# Mutational analysis of a nanobody designed against an acyl carrier protein

The target is an acyl carrier protein from Bacteroidota.

Target sequence: MDKSQKLDEVMALALSVPLEEINDDLAYQSIPEWDSMSHMVLMTELETAFGISIETDDMLEMNTMPKVREILQKYGVMQTN

Starting nanobody, numbered sequentially along the chain: EVQLQESGGGLVQAGGSLRLSCAASGSLSSLYIAGWYRQAPGKQREVVAVINSRGNTVYVDSVKGRFTISRDNAKNTVYLQMNSLKPEDTAVYYCNVDSGGEGGRSEWGKGTLVTVSS

The two are predicted to dock like this:
């Protein structure tokens, strides 16, 4: 499975939103489903899905879909373009 | 290593029901995401439904309310219950599992044909 498709599925499952809601405009608090509580759940789900331990400063930066992809690339679990 | 065997496809009239099964050779409790995907002739493969190890589910809008994904960890099996079938549901249905974790692997089944006649 494509890593980008896997990320989209993890985001949708963690936030309990349809896959169609996962796009480049999705950001922390851009929908009610992505708030401070669900953000921490999402970080835990990403760690499990990709087998990584995300640093706290990085978790705070992962607040938009482009930033989520960028930081996951830093951790070596997302393909460059 | 996980091996997948799909079953339950066939020919059914519109309005009918089918239940697809995907038996995994490994323990599904170690699998992070499992899902059903479909490909109609001349189209790209699309997601139908996915389920994670916590039991959360997500569906494509066109099947929501008609299809139900579930998993039975004791049987290492993922199911897709398909109700109120329509001719546009005709496709080859594929099971996929993803183990998650470092070095996680994604495995695809061979597919099972579902044909819905009007």
């Amino acid at each position: 499975m494509d890593k980008s498709q896997k990320l989209d599925e993890v985001m949708a499952l963690a936030l309990s939103v349809p896959l169609e809601e996962i796009n480049d405009d999705l950001a922390y608090q851009s929908i009610p489903e992505w708030d401070s509580m669900s953000h921490m759940v999402l970080m835990t789900e990403l760690e499990t899905a990709f087998g990584i331990s995300i640093e706290t400063d990085d978790m705070l930066e992962m607040n938009t879909m482009p930033k989520v992809r960028e930081i996951l690339q830093k951790y070596g679990v997302m393909q460059t373009n | 290593e996980v091996q997948l065997q799909e079953s339950g496809g066939g020919l059914v009239q519109a309005g009918g029901s089918l239940r697809l099964s995907c038996a995994a050779s490994g323990s599904l409790s170690s699998l992070y995401i499992a899902g059903w995907y479909r490909q109609a002739p001349g189209k790209q493969r699309e997601v139908v439904a996915v389920i994670n190890s916590r039991g959360n589910t997500v569906y494509v809008d066109s099947v929501k309310g008609r299809f139900t994904i579930s998993r039975d960890n004791a049987k290492n099996t993922v199911y897709l219950q398909m109700n109120s079938l329509k001719p546009e549901d005709t496709a080859v249905y594929y099971c996929n599992v993803d183990s998650g974790g470092e070095g996680g692997r994604s495995e695809w089944g061979k597919g099972t044909l579902v044909t819905v006649s009007s």

All structures and outcomes described here are computed predictions, and none has been checked by experiment.

## Trial 1: Y32H/N52W/D98R

In the starting binder, Tyr32 hydrogen-bonds to target Glu45 and rests against Thr48 and Ala49. Binder Asn52 grazes target Leu13 and Glu45, and binder Asp98 forms a salt bridge with target Lys6.

The triple mutant ranks far worse, so the starting design remains the parent sequence. No reliable binding mode emerges. Arg98 may repel target Lys6, but the shorter histidine or bulky tryptophan could also be responsible.

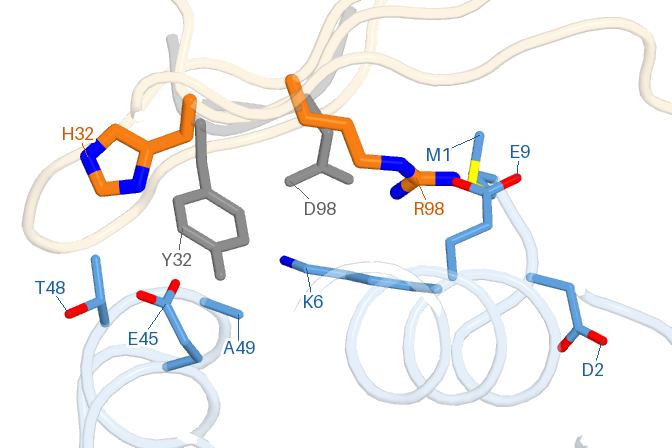
D98R and Y32H overlaid on the parent pose, with old side chains gray, new ones orange and target residues, including Lys6 and Glu45, blue. Each close-up shows one of several predicted models, with close polar atoms joined by dashes; the text counts only contacts that most of the models share.

## Trial 2: V58I/G101V/S106T

Binder Val58 contacts target Ala12, Leu13 and Leu19. In CDR3, Gly101 makes backbone hydrogen bonds with target Thr48 and Ala49, and Ser106 bonds to the backbone of target Met1.

Predicted affinity is lower, and the mutations are discarded. The variant cannot be placed with confidence. Each substitution adds bulk, so crowding is plausible, although it cannot be traced to one site.

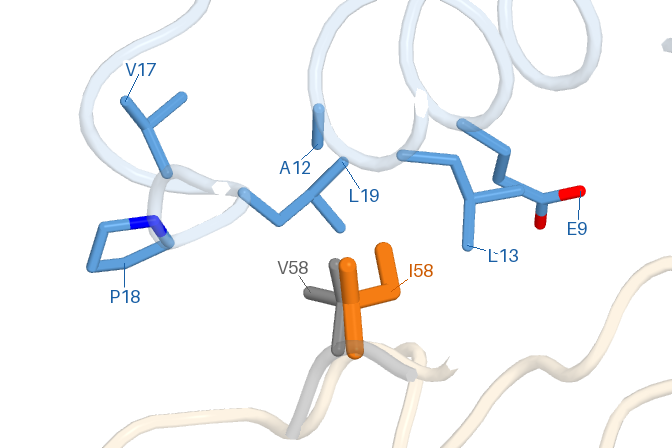
V58I beside target Ala12, Leu13 and Leu19.

## Trial 3: I33L

Ile33, in CDR1, lies against Leu13 on a target helix.

Leucine is superior by the score, and I33L enters the parent sequence. Leu33 only brushes target Lys6, Glu9, Val10 and Leu13, while binder Tyr32 loses its hydrogen bond to the backbone of target Glu45. These contacts do not explain the gain. Moving the side-chain branch away from the backbone may simply ease the fit.

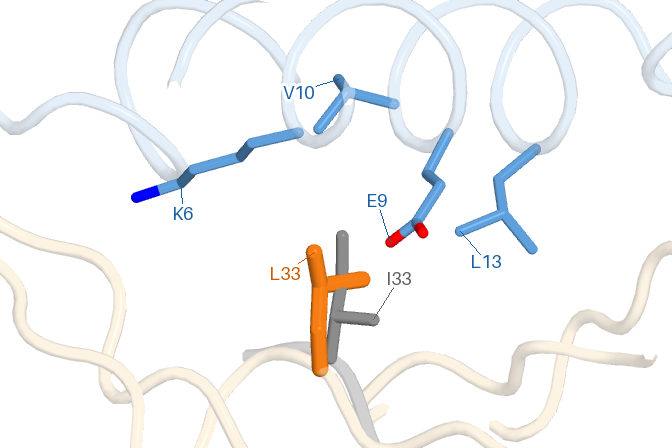
I33L with target Lys6, Glu9, Val10 and Leu13.

## Trial 4: R54T/G101N/S106D

Arg54, in CDR2, forms a salt bridge with target Glu45. Binder Gly101 and Ser106 bond to the target backbone, the former at Thr48 and Ala49 and the latter at Met1.

The combination is expected to hurt and is dropped. Thr54 and Asn101 make no persistent contact, whereas Asp106 preserves the interactions of serine. Binder Gly104 gains a backbone hydrogen bond to target Lys6, and binder Trp108 reaches target Met1, but these apparently fail to offset the lost salt bridge and backbone pairing.

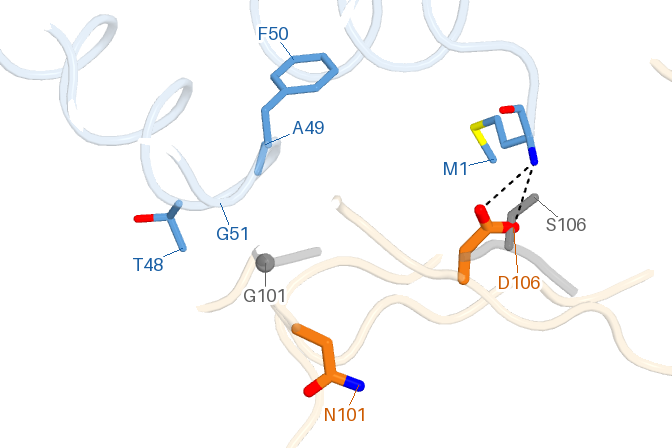
G101N and S106D with target Met1, Thr48 and Ala49.

## Trial 5: V50N/N96W/D98Q

Val50, in CDR2, sits against target Glu9 and Leu13. In CDR3, Asn96 touches target Met1 and Asp98 pairs with target Lys6.

This set is predicted to be strongly deleterious, leaving the parent sequence unchanged. The modelled complex is uncertain. Possible causes include a polar amide beside target Leu13, an oversized ring at binder position 96 and loss of the charge that complements target Lys6.

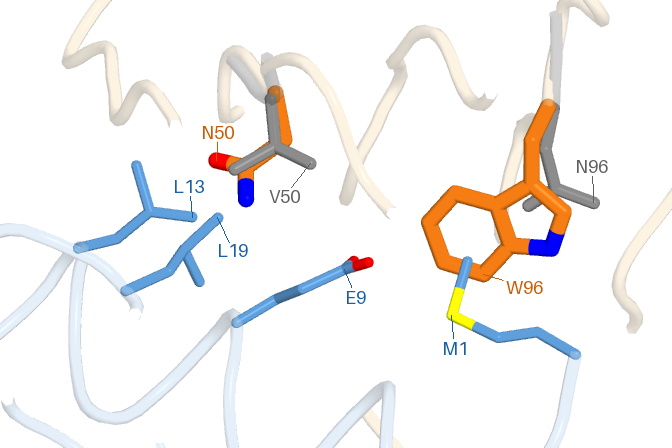
V50N and N96W superimposed on the parent pose near target Met1, Glu9 and Leu13.

## Trial 6: V50L/N52W/N96M

Binder Val50 meets target Glu9 and Leu13, binder Asn52 lightly touches target Leu13 and Glu45, and binder Asn96 contacts target Met1.

The variant is far inferior by the score and is rejected. It adopts no dependable orientation. All three replacements are larger and hydrophobic, suggesting that at least one site lacks room or needs its polar group. N52W also appears in trial 1, but neither trial isolates it.

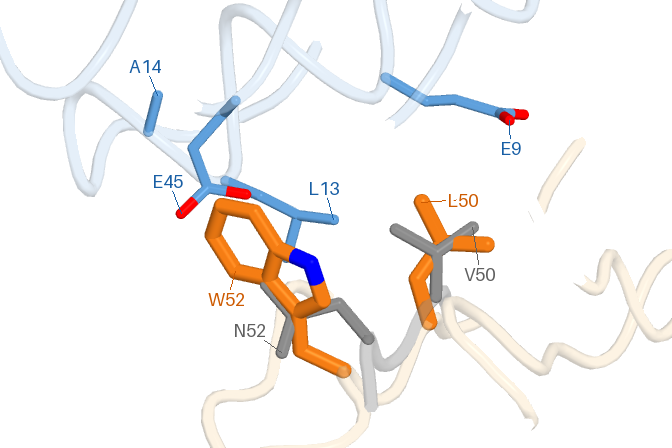
N52W and V50L with target Glu9, Leu13, Ala14 and Glu45.

## Trial 7: L28I/N56R/V58A

Leu28, in CDR1, has no stable contact with the target. In CDR2, Asn56 skims target Leu13, and Val58 rests on target Ala12, Leu13 and Leu19.

Predicted affinity is much higher, and all three mutations join the parent sequence. Arg56 lies along target Leu13 and Ala14, hydrogen-bonding to their backbone and to Ser16. Ala58 keeps contact with target Ala12 and Leu13, while Ile28 remains unengaged. Binder Asn52 now packs against target Leu13 and bonds to Glu45, and binder Arg54 bonds to target Thr48.

Arginine plausibly suits this helix end because its guanidinium group can donate hydrogen bonds to exposed carbonyls. The smaller Ala58 may also let CDR2 settle closer, but this trial does not separate the contributions.

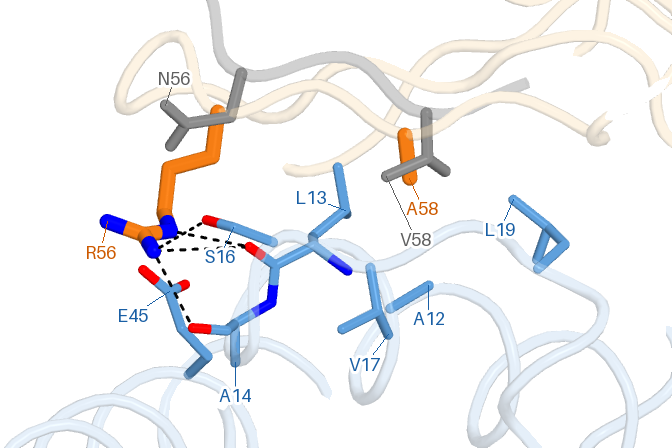
V58A and N56R with target Ala12, Leu13, Ala14, Ser16 and Leu19.

## Trial 8: G101E

Binder Gly101 pairs its backbone with that of target Thr48 and Ala49.

Glutamate ranks far worse and is not retained. The pairing disappears, leaving Glu101 in only faint contact with target Lys6. At target Met1, the packing of binder Asn96 and the hydrogen bond from binder Ser106 are also lost. Glycine probably permits a close approach or loop conformation on which other CDR3 contacts depend.

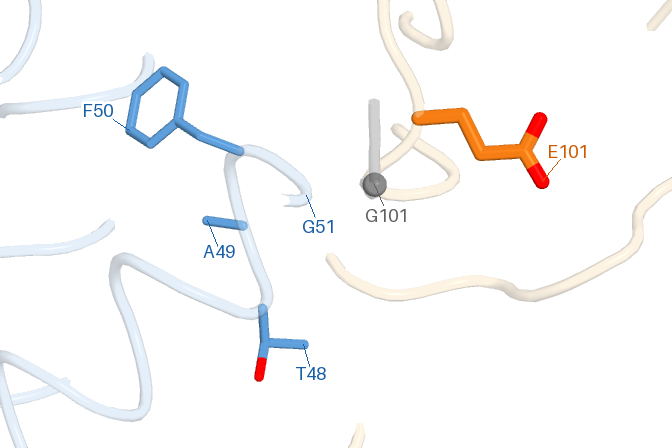
G101E beside target Thr48, Ala49, Phe50 and Gly51.

## Trial 9: Y32I/G101L/E102M

Binder Tyr32 bonds to target Glu45 and, like binder Gly101, engages target Thr48 and Ala49. Glu102, in CDR3, has marginal contact with target Phe50 and Gly51.

The mutations are expected to hurt substantially and are set aside. No well-defined complex results. Isoleucine cannot replace the tyrosine hydrogen bond, and leucine may disturb the loop as glutamate appears to in trial 8, although the individual effects are unresolved.

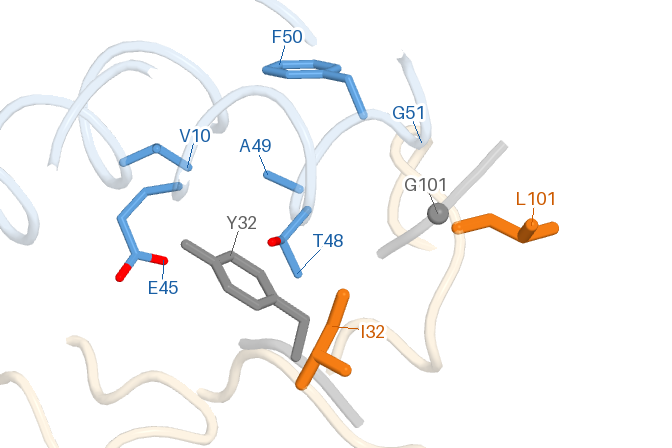
Y32I and G101L overlaid on the parent pose near target Glu45, Thr48 and Ala49.

## Trial 10: L33R

Binder Leu33 makes light contact with target Lys6, Glu9 and Leu13.

With arginine, predicted affinity is much lower, so leucine stays. The binder's placement becomes uncertain. Although target Glu9 offers an opposite charge, a long cationic side chain probably fits poorly between target Lys6 and the hydrophobic Leu13.

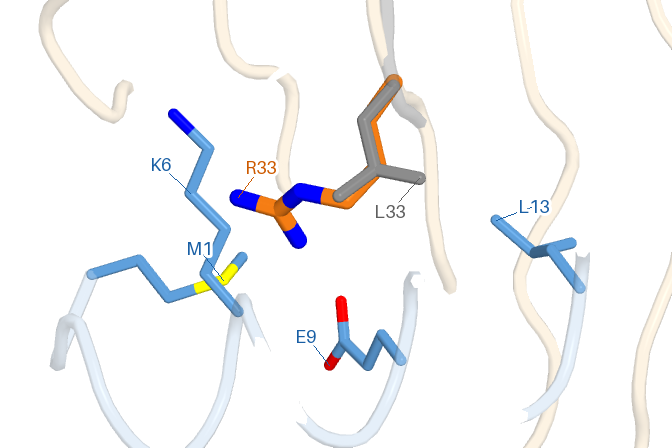
L33R superimposed on the parent pose beside target Lys6, Glu9 and Leu13.

## Trial 11: S106R

Binder Ser106 lies against target Met1 and hydrogen-bonds to its backbone.

The mutation is predicted to be highly deleterious and is discarded. New contacts cannot be assigned reliably. Because aspartate preserves the local contacts in trial 4, the difficulty may be the length of arginine or its positive charge near the target's amino terminus and Lys6.

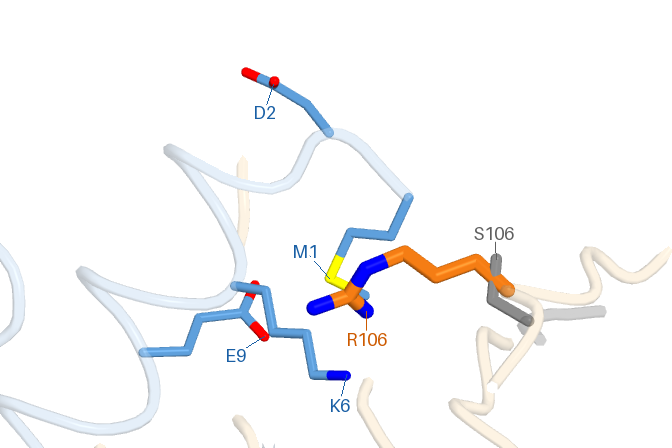
S106R overlaid on the parent pose with target Met1, Asp2, Lys6 and Glu9.

## Trial 12: G100P

Gly100, in CDR3, only grazes target Lys6, Thr48 and Ala49.

The proline variant ranks far worse than the parent sequence and is dropped. It has no convincing bound arrangement. Proline restricts backbone rotation and removes an amide hydrogen, which may keep the neighbouring Gly101 from aligning with the target.

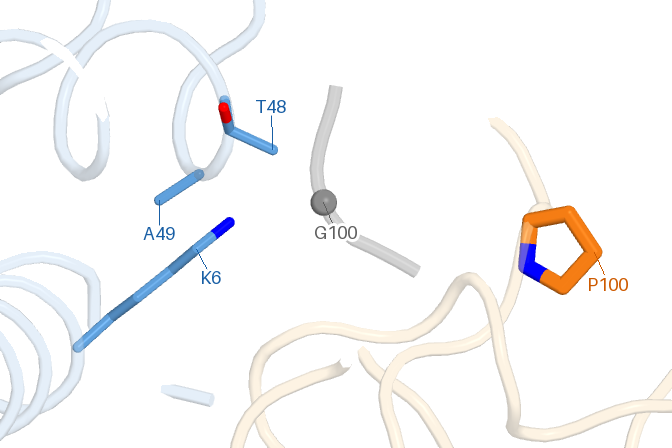
G100P placed on the parent pose near target Lys6, Thr48 and Ala49.

## Trial 13: R56V

Binder Arg56 packs along target Leu13 and Ala14 and bonds to their backbone and to Ser16.

Valine is inferior by the score, and arginine is kept. Val56 contacts target Leu13 but makes no hydrogen bonds to the target. Binder Asn52 loses its Leu13 packing and Glu45 bond, and binder Arg54 no longer packs against target Glu45. This single mutation supports a role for Arg56 in the gain of trial 7, possibly by steadying CDR2.

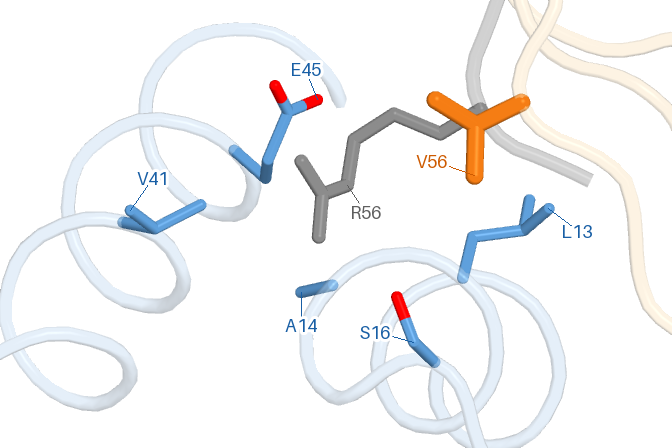
R56V with target Leu13, Ala14, Ser16 and Glu45.

## Trial 14: T57R/D98N/S106R

Thr57, in CDR2, brushes target Leu13. Binder Asp98 supplies the salt bridge to target Lys6, and binder Ser106 bonds to target Met1.

Predicted affinity falls sharply, and the parent sequence stands. The binding geometry is unresolved. S106R alone causes a large decline in trial 11 and could account for this one. Neutralizing Asp98 may add to it, while the effect of T57R is unknown.

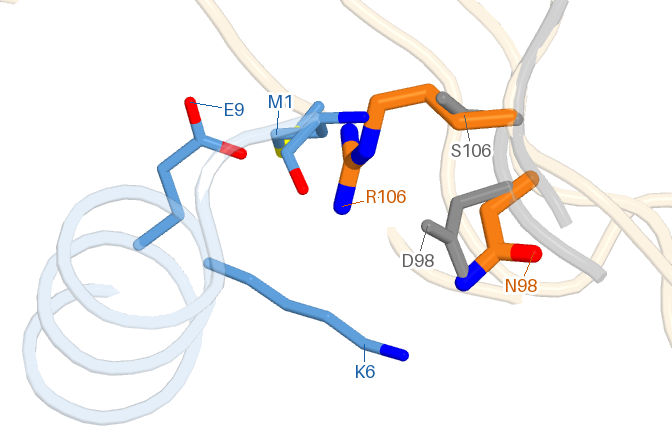
S106R and D98N superimposed on the parent pose with target Met1, Lys6 and Glu9.

## Trial 15: V50I/R56G/G101T

Binder Val50 touches target Glu9 and Leu13. Binder Arg56 bonds to target Leu13, Ala14 and Ser16, and binder Gly101 to target Thr48 and Ala49.

This variant ranks much worse and is rejected. Ile50 retains the contacts of valine, but Gly56 scarcely reaches target Leu13 and Thr101 has no lasting contact. Binder Asn52 and Arg54 lose the same interactions as in trial 13. Simultaneous weakening of CDR2 and CDR3 is the likely explanation.

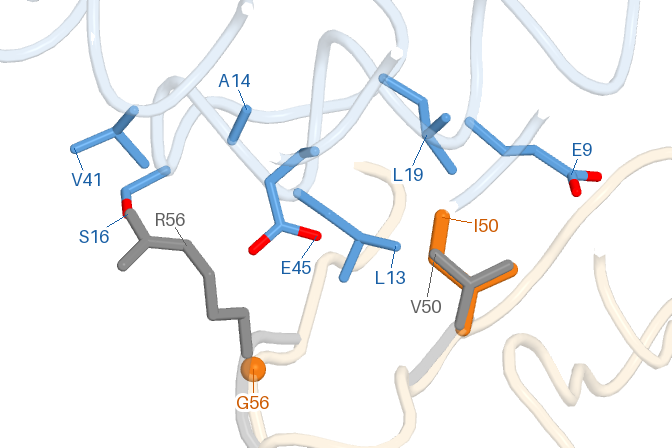
R56G and V50I with target Glu9, Leu13, Ala14 and Ser16.

## Trial 16: R56K

Lysine replaces binder Arg56, which engages target Ser16 and the backbone of Leu13 and Ala14.

The exchange is expected to hurt and is not adopted. Lys56 keeps only the hydrogen bond to target Ser16. Binder Asn52 loses its bond to target Glu45, and binder Arg54 loses its packing against that residue and its bond to target Thr48. Positive charge alone thus seems insufficient, probably because the broad guanidinium group bridges acceptors that lysine cannot reach together.

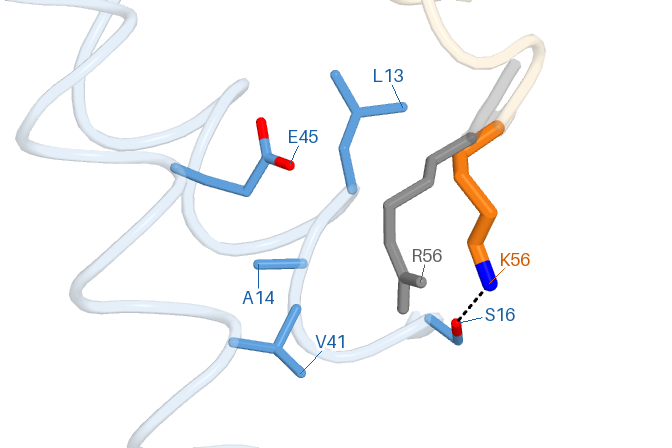
R56K beside target Leu13, Ala14, Ser16 and Glu45.

## Trial 17: V50K

Binder Val50 rests against Glu9 and Leu13 on the target helix.

Lysine is predicted to be severely deleterious, and valine is retained. The model gives no trustworthy placement. Burying a long, charged side chain beside target Leu13 probably costs more than any pairing with Glu9 could return.

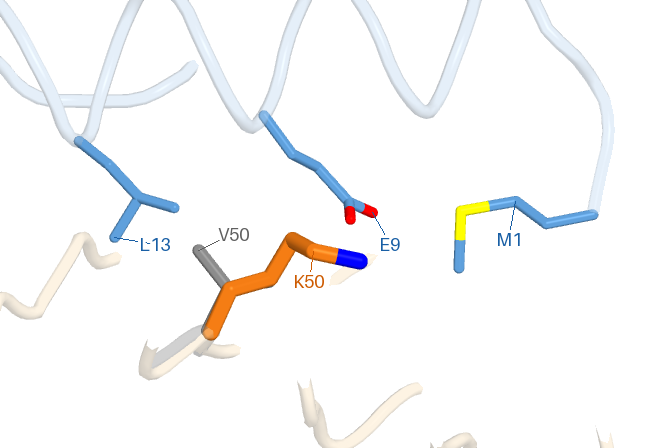
V50K overlaid on the parent pose with target Met1, Glu9 and Leu13.

## Final design and target preferences

The best design comes from trial 7 and carries L28I/I33L/N56R/V58A. It ranks far better than the starting nanobody, and its interface is predicted with confidence.

Final sequence: EVQLQESGGGLVQAGGSLRLSCAASGSISSLYLAGWYRQAPGKQREVVAVINSRGRTAYVDSVKGRFTISRDNAKNTVYLQMNSLKPEDTAVYYCNVDSGGEGGRSEWGKGTLVTVSS

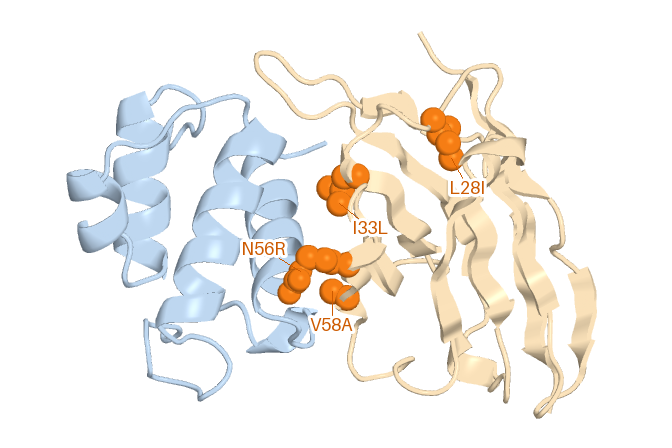
The final complex, with the target pale blue, the binder pale orange and side chains that differ from the start as orange spheres.

The predictions favor modest aliphatic side chains around target Leu13, supplied by binder Leu33, Val50 and Ala58. At the end of that helix they favor Arg56, whose hydrogen bonding neither valine nor lysine reproduces. Binder Tyr32, Asn52 and Arg54 provide polar partners for target Glu45, while binder Tyr37 bonds to target Glu9. Binder Val47 and residues 59 to 61 cover the target loop from Pro18 to Glu20, although these positions, like Tyr37, are not varied.

In CDR3, the predictions favor glycine at 100 and 101 and small polar residues at 96 and 106 beside target Met1. An acidic residue at 98 complements target Lys6, although the evidence for binder positions 96 and 98 comes only from combined mutations. The clearest binder changes to avoid are long cationic side chains at 33, 50 or 106, proline at 100, and replacement of Arg56 or Gly101.